Mutating a Minibinder Against TusB

The target was the protein TusB from Gammaproteobacteria.

Target sequence: MTLHLVTASPFSSPALEQCLAQLGDKDGILLLEDGVYALNAPSWQRRLNALNQPVYVLQSDCLARGMGESPALFHSVDMASVVELTLEYNNSLTWT

Starting minibinder sequence: GEPLTVEVKDKDGKKITKTFTNVSPNASWTIIVFAENVEVSVDGKPYKVTPDTSINVGEYEVAFKPTGEYLFIEVYPRSAARRRRRRQ

Modelled complex:
């Protein structure tokens, strides 16, 4: 049970693709830093929305990049909630 | 690879212990804590936590990356292709 942190944009890095290739049934995904740019691509939104696993988005990184509210199917979280999430999963992996 | 055990004591005295193996060259294991009064031991040996630094332990690199009031502790393979990054 792993929380996957994706910090790089899918427009410039294979990080999110690599994450999805290793995604387990009980895992979760957290988009942060440039990883939040996945939400600017309708194709990526559809792929992420099709997952059974929860997708979280760090609100402050969206705001820092001038992005609006995430779609309702993505869980907008603050940094305190990110810390709690990392404790609820067995481990956390960061993809860059 | 060899297992690596990281033990972190946070500002509230809460102890977090994680054991890591087999890190992909494109990923790192991550622990996130508040940055205040953090104590870190790796394989039972205590280390000074200096923001924006890293240590080498066996086949791994352990990086201390500050982000706001939080510290990201990231475990990387020691390969030269892995880059340290400041979170912001």
């Amino acid at each position: 049970m792993t929380l996957h942190l994706v910090t790089a944009s899918p427009f410039s890095s294979p990080a999110l693709e690599q994450c999805l290739a290793q995604l387990g049934d009980k895992d979760g995904i957290l988009l942060l830093e440039d990883g939040v740019y996945a939400l600017n691509a309708p194709s990526w939104q559809r792929r992420l929305n099709a997952l059974n696993q929860p997708v979280y988005v760090l609100q402050s990184d969206c705001l820092a990049r001038g992005m609006g509210e995430s779609p309702a199917l993505f869980h907008s979280v603050d940094m305190a909630s990110v810390v709690e999430l990392t404790l609820e999963y067995n481990n956390s992996l960061t993809w860059t | 690879g060899e297992p690596l055990t990281v033990e972190v004591k946070d500002k509230d005295g809460k102890k977090i212990t994680k054991t890591f193996t087999n890190v992909s060259p494109n990923a790192s294991w991550t622990i996130i804590v508040f940055a205040e009064n953090v104590e870190v031991s790796v394989d039972g040996k205590p280390y000074k936590v200096t923001p924006d630094t890293s240590i080498n332990v066996g086949e791994y690199e352990v990086a201390f990356k500050p982000t706001g009031e939080y510290l990201f502790i990231e475990v990387y393979p020691r390969s030269a292709a892995r880059r340290r990054r400041r979170r912001q």

All structures and mutational effects described here were computed, and none was measured in the laboratory.

The first step, W29E, lowered predicted affinity. Trp29, on the binder's third strand, had packed against Asn91 and Leu93 of a target strand. Glutamate hydrogen-bonded to Asn91 and still touched Leu93, but binder Asn26 lost contact with target Gln18, as did binder Ile32 with target Val83. A small charged group probably covered this surface less well than the broad indole ring. The starting sequence remained the working design.

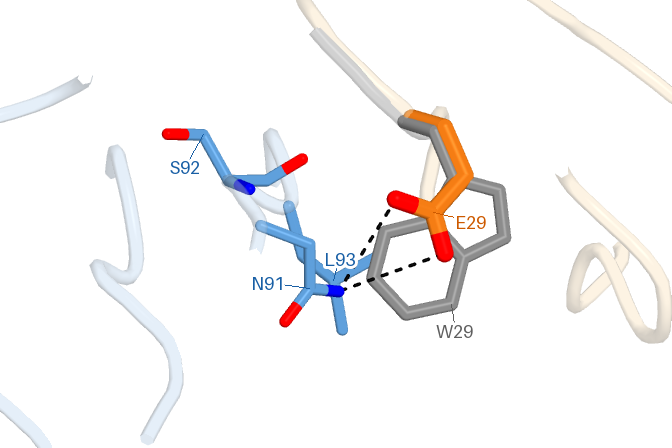
W29E beside target Asn91, Ser92 and Leu93, with the old side chain in gray, the new one in orange and target residues in blue. These views use one predicted model apiece and draw its polar contacts as dashes; the text counts only contacts that most of the models share.

With K65R, predicted affinity rose. Lys65, on the binder's sixth strand, had made no steady target contact, whereas arginine formed a salt bridge with Glu33 in a target loop. The charge was the same, so the gain probably came from arginine's longer reach and its ability to donate several hydrogen bonds to a carboxylate. K65R entered the working design.

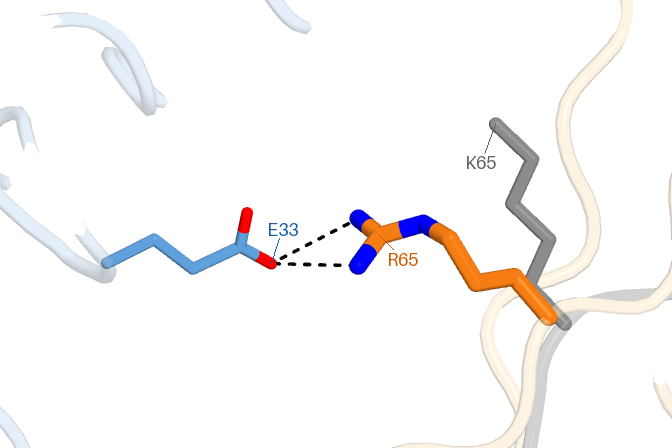
K65R beside target Glu33.

W29E/G58D/G68D was computed to be strongly unfavorable and was discarded. No reliable binding arrangement emerged, so new contacts could not be assessed. Besides removing the tryptophan, the step replaced two binder loop glycines that had no steady target contact. Glycine permits backbone angles that are difficult for aspartate, so loop strain may have contributed.

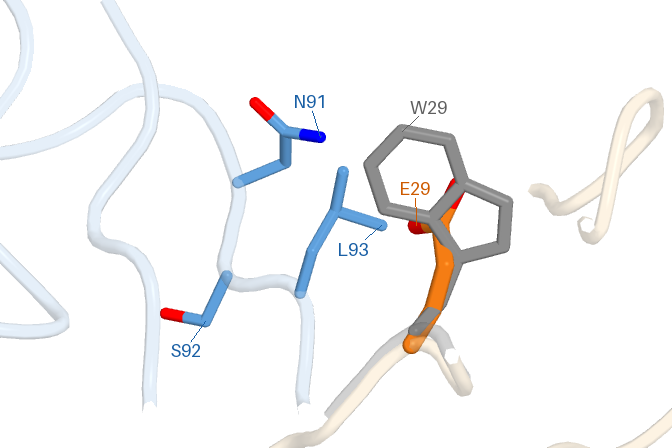
W29E with target Asn91, Ser92 and Leu93.

Predicted affinity also fell sharply with T30Q/R65Y/F72Y, which was rejected. Binder Thr30 had paired its backbone with target Ser92 and hydrogen-bonded to target Thr94, Arg65 had bridged to target Glu33, and Phe72 had rested on target Leu32 and Met79. The mutations lengthened a short polar side chain, removed a charge and added a hydroxyl at a hydrophobic contact. The variant could not be placed on the target with confidence, and the individual effects were inseparable.

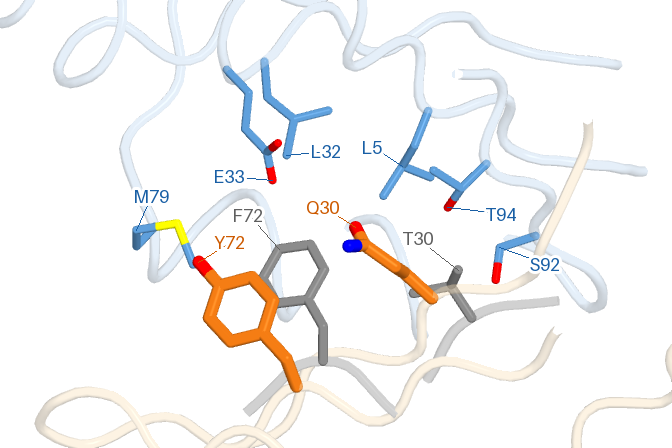
T30Q and F72Y among target Leu5, Leu32, Glu33, Met79, Ser92 and Thr94.

The next step, W29E/G58D, produced a large fall in predicted affinity. Binder Glu29 again hydrogen-bonded to target Asn91 and touched Leu93, while position 58 made no steady target contact as either residue. The fall exceeded that from W29E alone, suggesting an added cost from Asp58, although the contacts did not explain it and the background now included Arg65. Trp29 and Gly58 were retained.

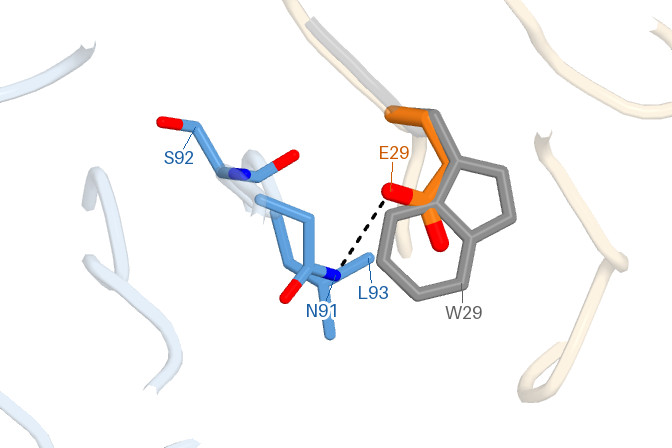
W29E next to target Asn91, Ser92 and Leu93.

T50I/T67V/E74H was computed to be favorable. On the binder's seventh strand, Glu74 had only grazed target Thr94, but histidine packed against it. Loop position 50 stayed without steady target contact, and position 67 continued to brush target Glu33. Replacing a carboxylate with a compact ring at position 74 was a plausible source of the gain, though it was not tested alone. All three mutations were carried forward.

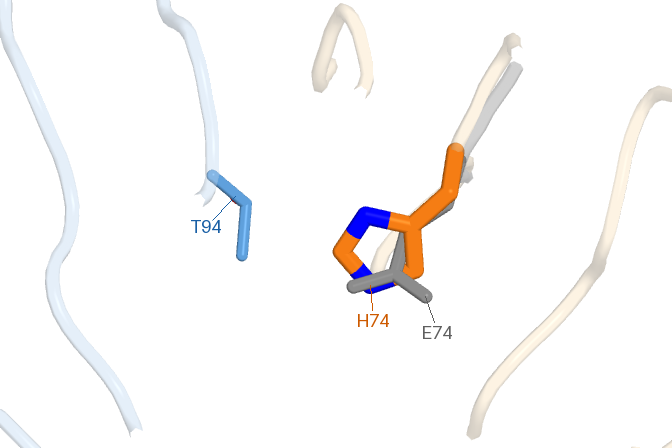
E74H beside target Thr94.

Predicted affinity rose again with S24F/P77S. In the loop preceding the binder's third strand, Ser24 had touched only target Trp95, while phenylalanine packed against Gln22, Leu93 and Trp95. Nearby, binder Asn26 gained a hydrogen bond to target Gln18, and binder Ala27 reached target Leu93. Position 77 had no steady target contact before or after. The aromatic ring probably helped by covering a largely hydrophobic patch, but a contribution from Ser77 could not be excluded. Both joined the working design.

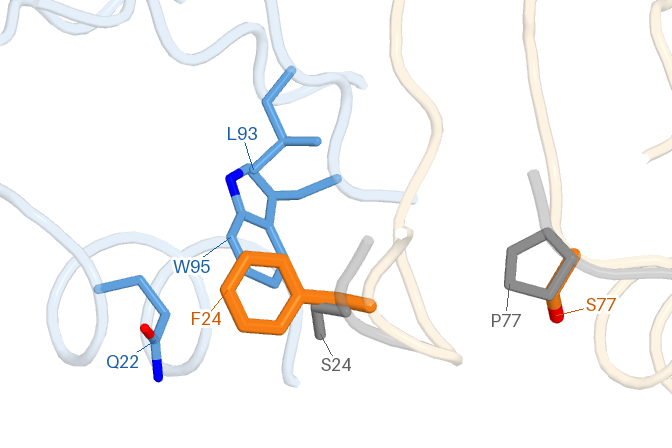
S24F and P77S, with target Gln22, Leu93 and Trp95.

R82A left predicted affinity essentially unchanged. Neither arginine nor alanine at this position in the binder's C-terminal helix made steady contact with the target, so the charge appeared dispensable. The mutation was not adopted.

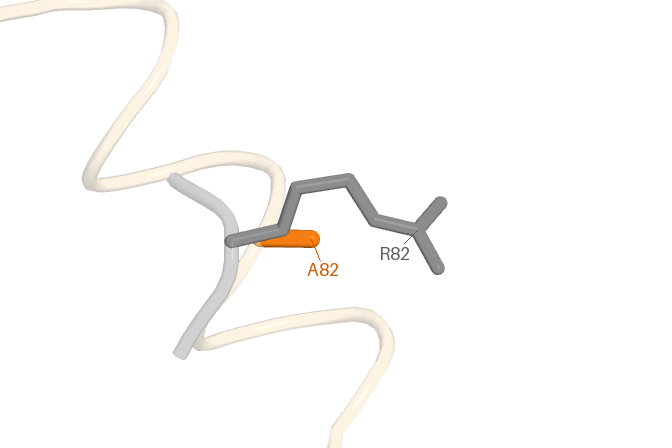
R82A, with no target residue near enough to be drawn.

E2S was likewise computed to be neutral and was left out. This position near the binder's N-terminus had no steady target contact with either side chain, so removing its negative charge cost no evident interaction.

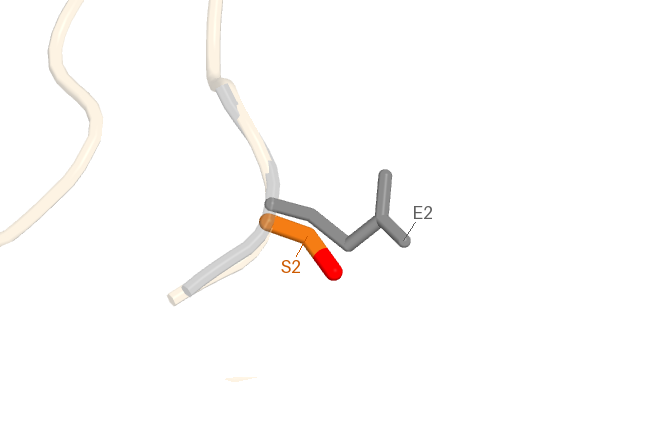
E2S, with no target residue close enough to show.

For R65K/Y70R, predicted affinity fell. Binder Lys65 only grazed target Glu33, giving up the salt bridge. Binder Tyr70 had packed on Met79 and Val83 of a target helix; arginine kept Met79 and bridged to target Asp61, but lost Val83. Binder Lys18, Phe20 and Trp29 gained contacts with target Tyr89, Asn91 and Ser92, respectively, while binder Phe72 left target Met79 and Asn26 lost its hydrogen bond to target Gln18. The new interactions apparently did not repay these losses. Since the earlier step had favored arginine at position 65, the fall could not be assigned to Y70R alone. Neither mutation was kept.

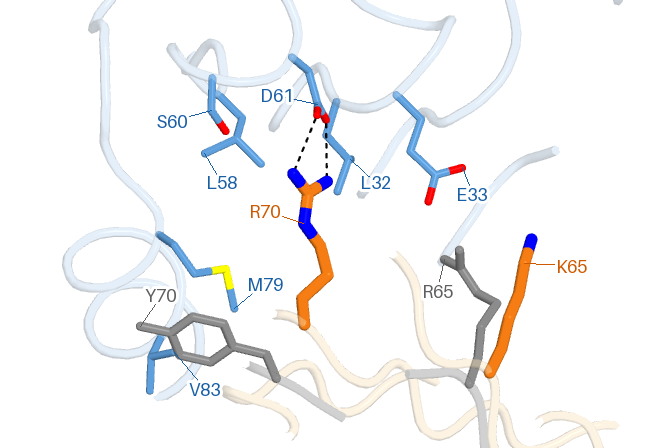
Y70R and R65K among target Leu32, Glu33, Leu58, Ser60, Asp61, Met79 and Val83.

D12N/K14R made little difference to predicted affinity. Lys14, on the binder's second strand, had lightly touched target Leu87; arginine packed against it and formed a salt bridge with target Glu84. Binder position 12 made no steady target contact in either form. An added salt bridge thus did not guarantee a gain, perhaps because pairing charges also costs them favorable contact with water. The working design stayed as it was.

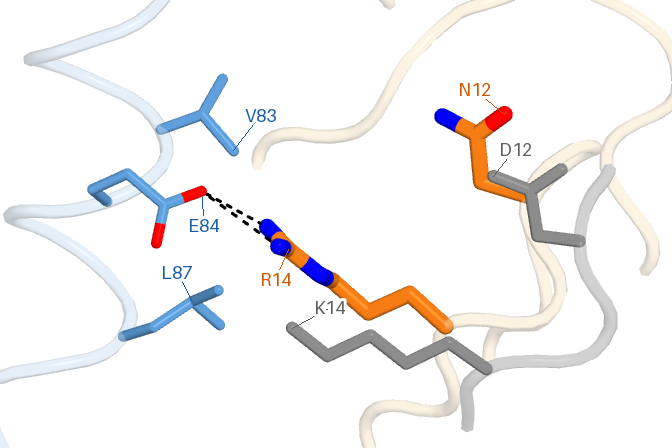
K14R and D12N, with target Val83, Glu84 and Leu87.

F20L/S28F was computed to be unfavorable and was set aside. Binder position 20 barely reached target Asn91 with either residue. Phe28 preserved the backbone hydrogen bond that Ser28 had made with target Thr94 and added packing on Thr94 and Thr96. Binder Trp29 and Thr30 also gained contacts with target Ser92 and Leu5, respectively, but binder His74 lost Thr94. The bulky ring may have displaced the histidine, or Leu20 may have supported the binder's fold less well; the contacts alone did not settle the cause.

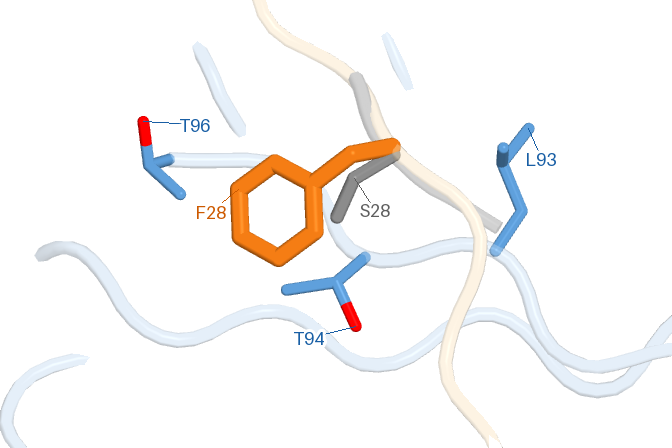
S28F beside target Leu93, Thr94 and Thr96.

Predicted affinity held about steady with V33A/N37G/V38A. These positions, on the binder's third strand and the following loop, made no steady target contacts before or after their side chains were shortened, consistent with the lack of effect. The mutations were not carried forward.

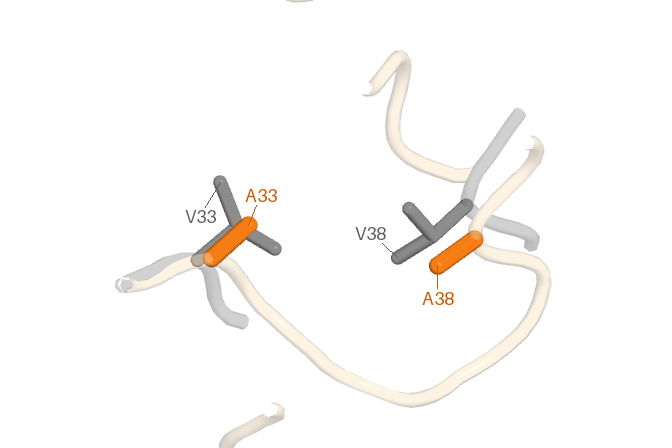
V33A and V38A, with no target residue near enough to be drawn.

N26G/A27E brought a fall in predicted affinity. Binder Asn26 had hydrogen-bonded to target Gln18 and packed on Gln18 and Trp95; glycine instead made only a backbone hydrogen bond with target Thr96. Glu27 still touched target Leu93 and Trp95, as alanine had, but binder Phe24 lost all three of its packing partners. The loop had probably rearranged, through added flexibility, a charge beside hydrophobic residues, or both. The working design kept Asn26 and Ala27.

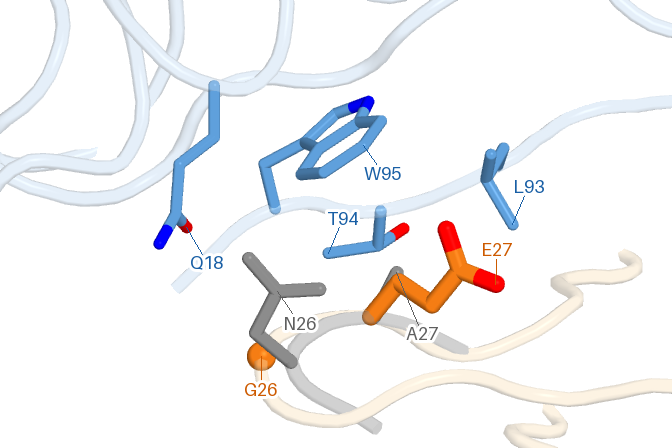
N26G and A27E with target Gln18, Leu93, Thr94 and Trp95.

K18Q/A27R was also computed to be unfavorable and was dropped. Binder Lys18 had hydrogen-bonded to the backbone of target Asn90, whereas the shorter glutamine only skimmed Asn90 and Asn91. Arg27 maintained contact with target Leu93 and Trp95, and binder Asn26 gained a hydrogen bond involving the backbone to target Thr96, yet binder Phe24 again lost its packing. That loss had now accompanied long side chains of both charges at position 27, suggesting that the loop needed a small residue there, although neither mutation was tested alone.

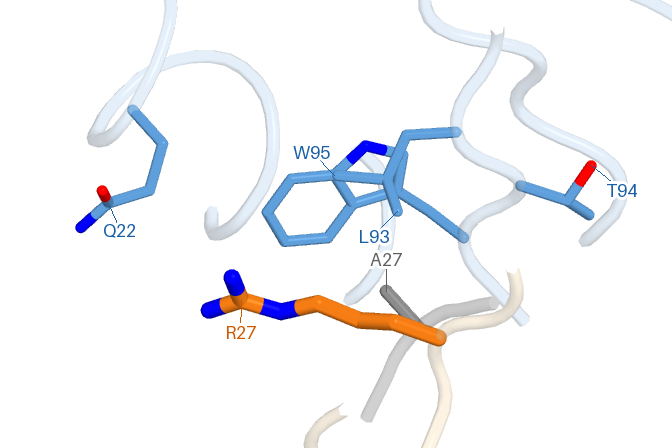
A27R with target Gln22, Leu93, Thr94 and Trp95.

With K14D/K18F/I32Y, predicted affinity fell steeply, and no dependable model of the complex was obtained. Binder Lys14 had grazed target Leu87, Lys18 had bonded to the backbone of target Asn90, and Ile32 had packed on target Thr86. Aspartate may have been repelled by nearby target Glu84, phenylalanine could not supply lysine's hydrogen bond, and tyrosine may have crowded the target helix. No single cause was isolated, and the variant was rejected.

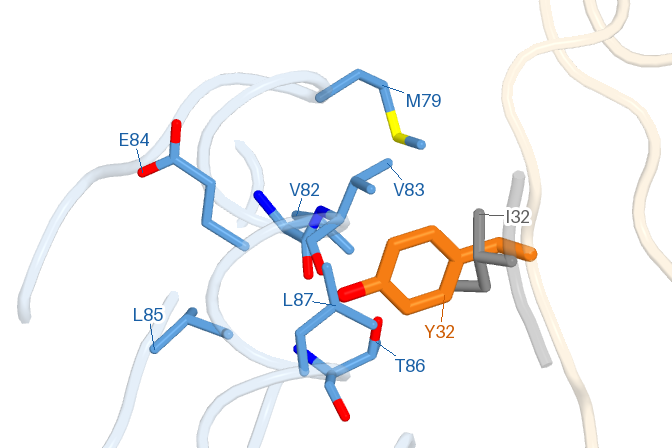
I32Y, with the variant laid onto the earlier design's pose, beside target Met79, Val82, Val83, Glu84, Leu85, Thr86 and Leu87.

The best design overall carried S24F/T50I/K65R/T67V/E74H/P77S. Its predicted affinity was far above that of the starting sequence, and its interface was modelled with confidence.

Final sequence: GEPLTVEVKDKDGKKITKTFTNVFPNASWTIIVFAENVEVSVDGKPYKVIPDTSINVGEYEVAFRPVGEYLFIHVYSRSAARRRRRRQ

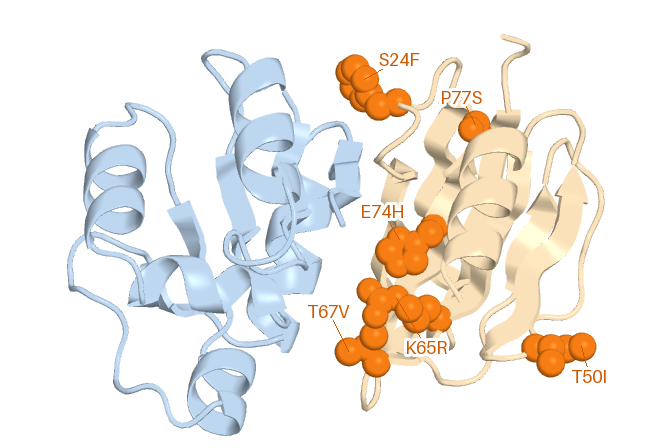
The final complex, with the target in pale blue, the binder in pale orange and side chains that differ from the start as orange spheres.

The predictions favored a binder that paired its strand with target Ser92 and Thr94 through the backbones of Ser28 and Thr30, with Trp29 covering target Asn91 and Leu93. In the adjoining binder loop, they favored aromatic Phe24 against target Leu93 and Trp95, polar Asn26 toward target Gln18, and a small residue at position 27. Binder Ile16, Ile32, Tyr70 and Phe72 supplied hydrophobic packing across target Leu32, Met79, Val83, Thr86 and Leu87. Arginine at binder position 65 was preferred for target Glu33, while binder Lys18 bonded to the backbone of target Asn90 and His74 rested on target Thr94.

The predictions argued against glutamate at binder position 29 and lysine at 65. Less certainly, because they appeared only in combinations, they also disfavored long charged residues at 27, bulkier ones at 28, 30 and 32, added polarity at 70 and 72, and aspartate in place of the loop glycines at 58 and 68.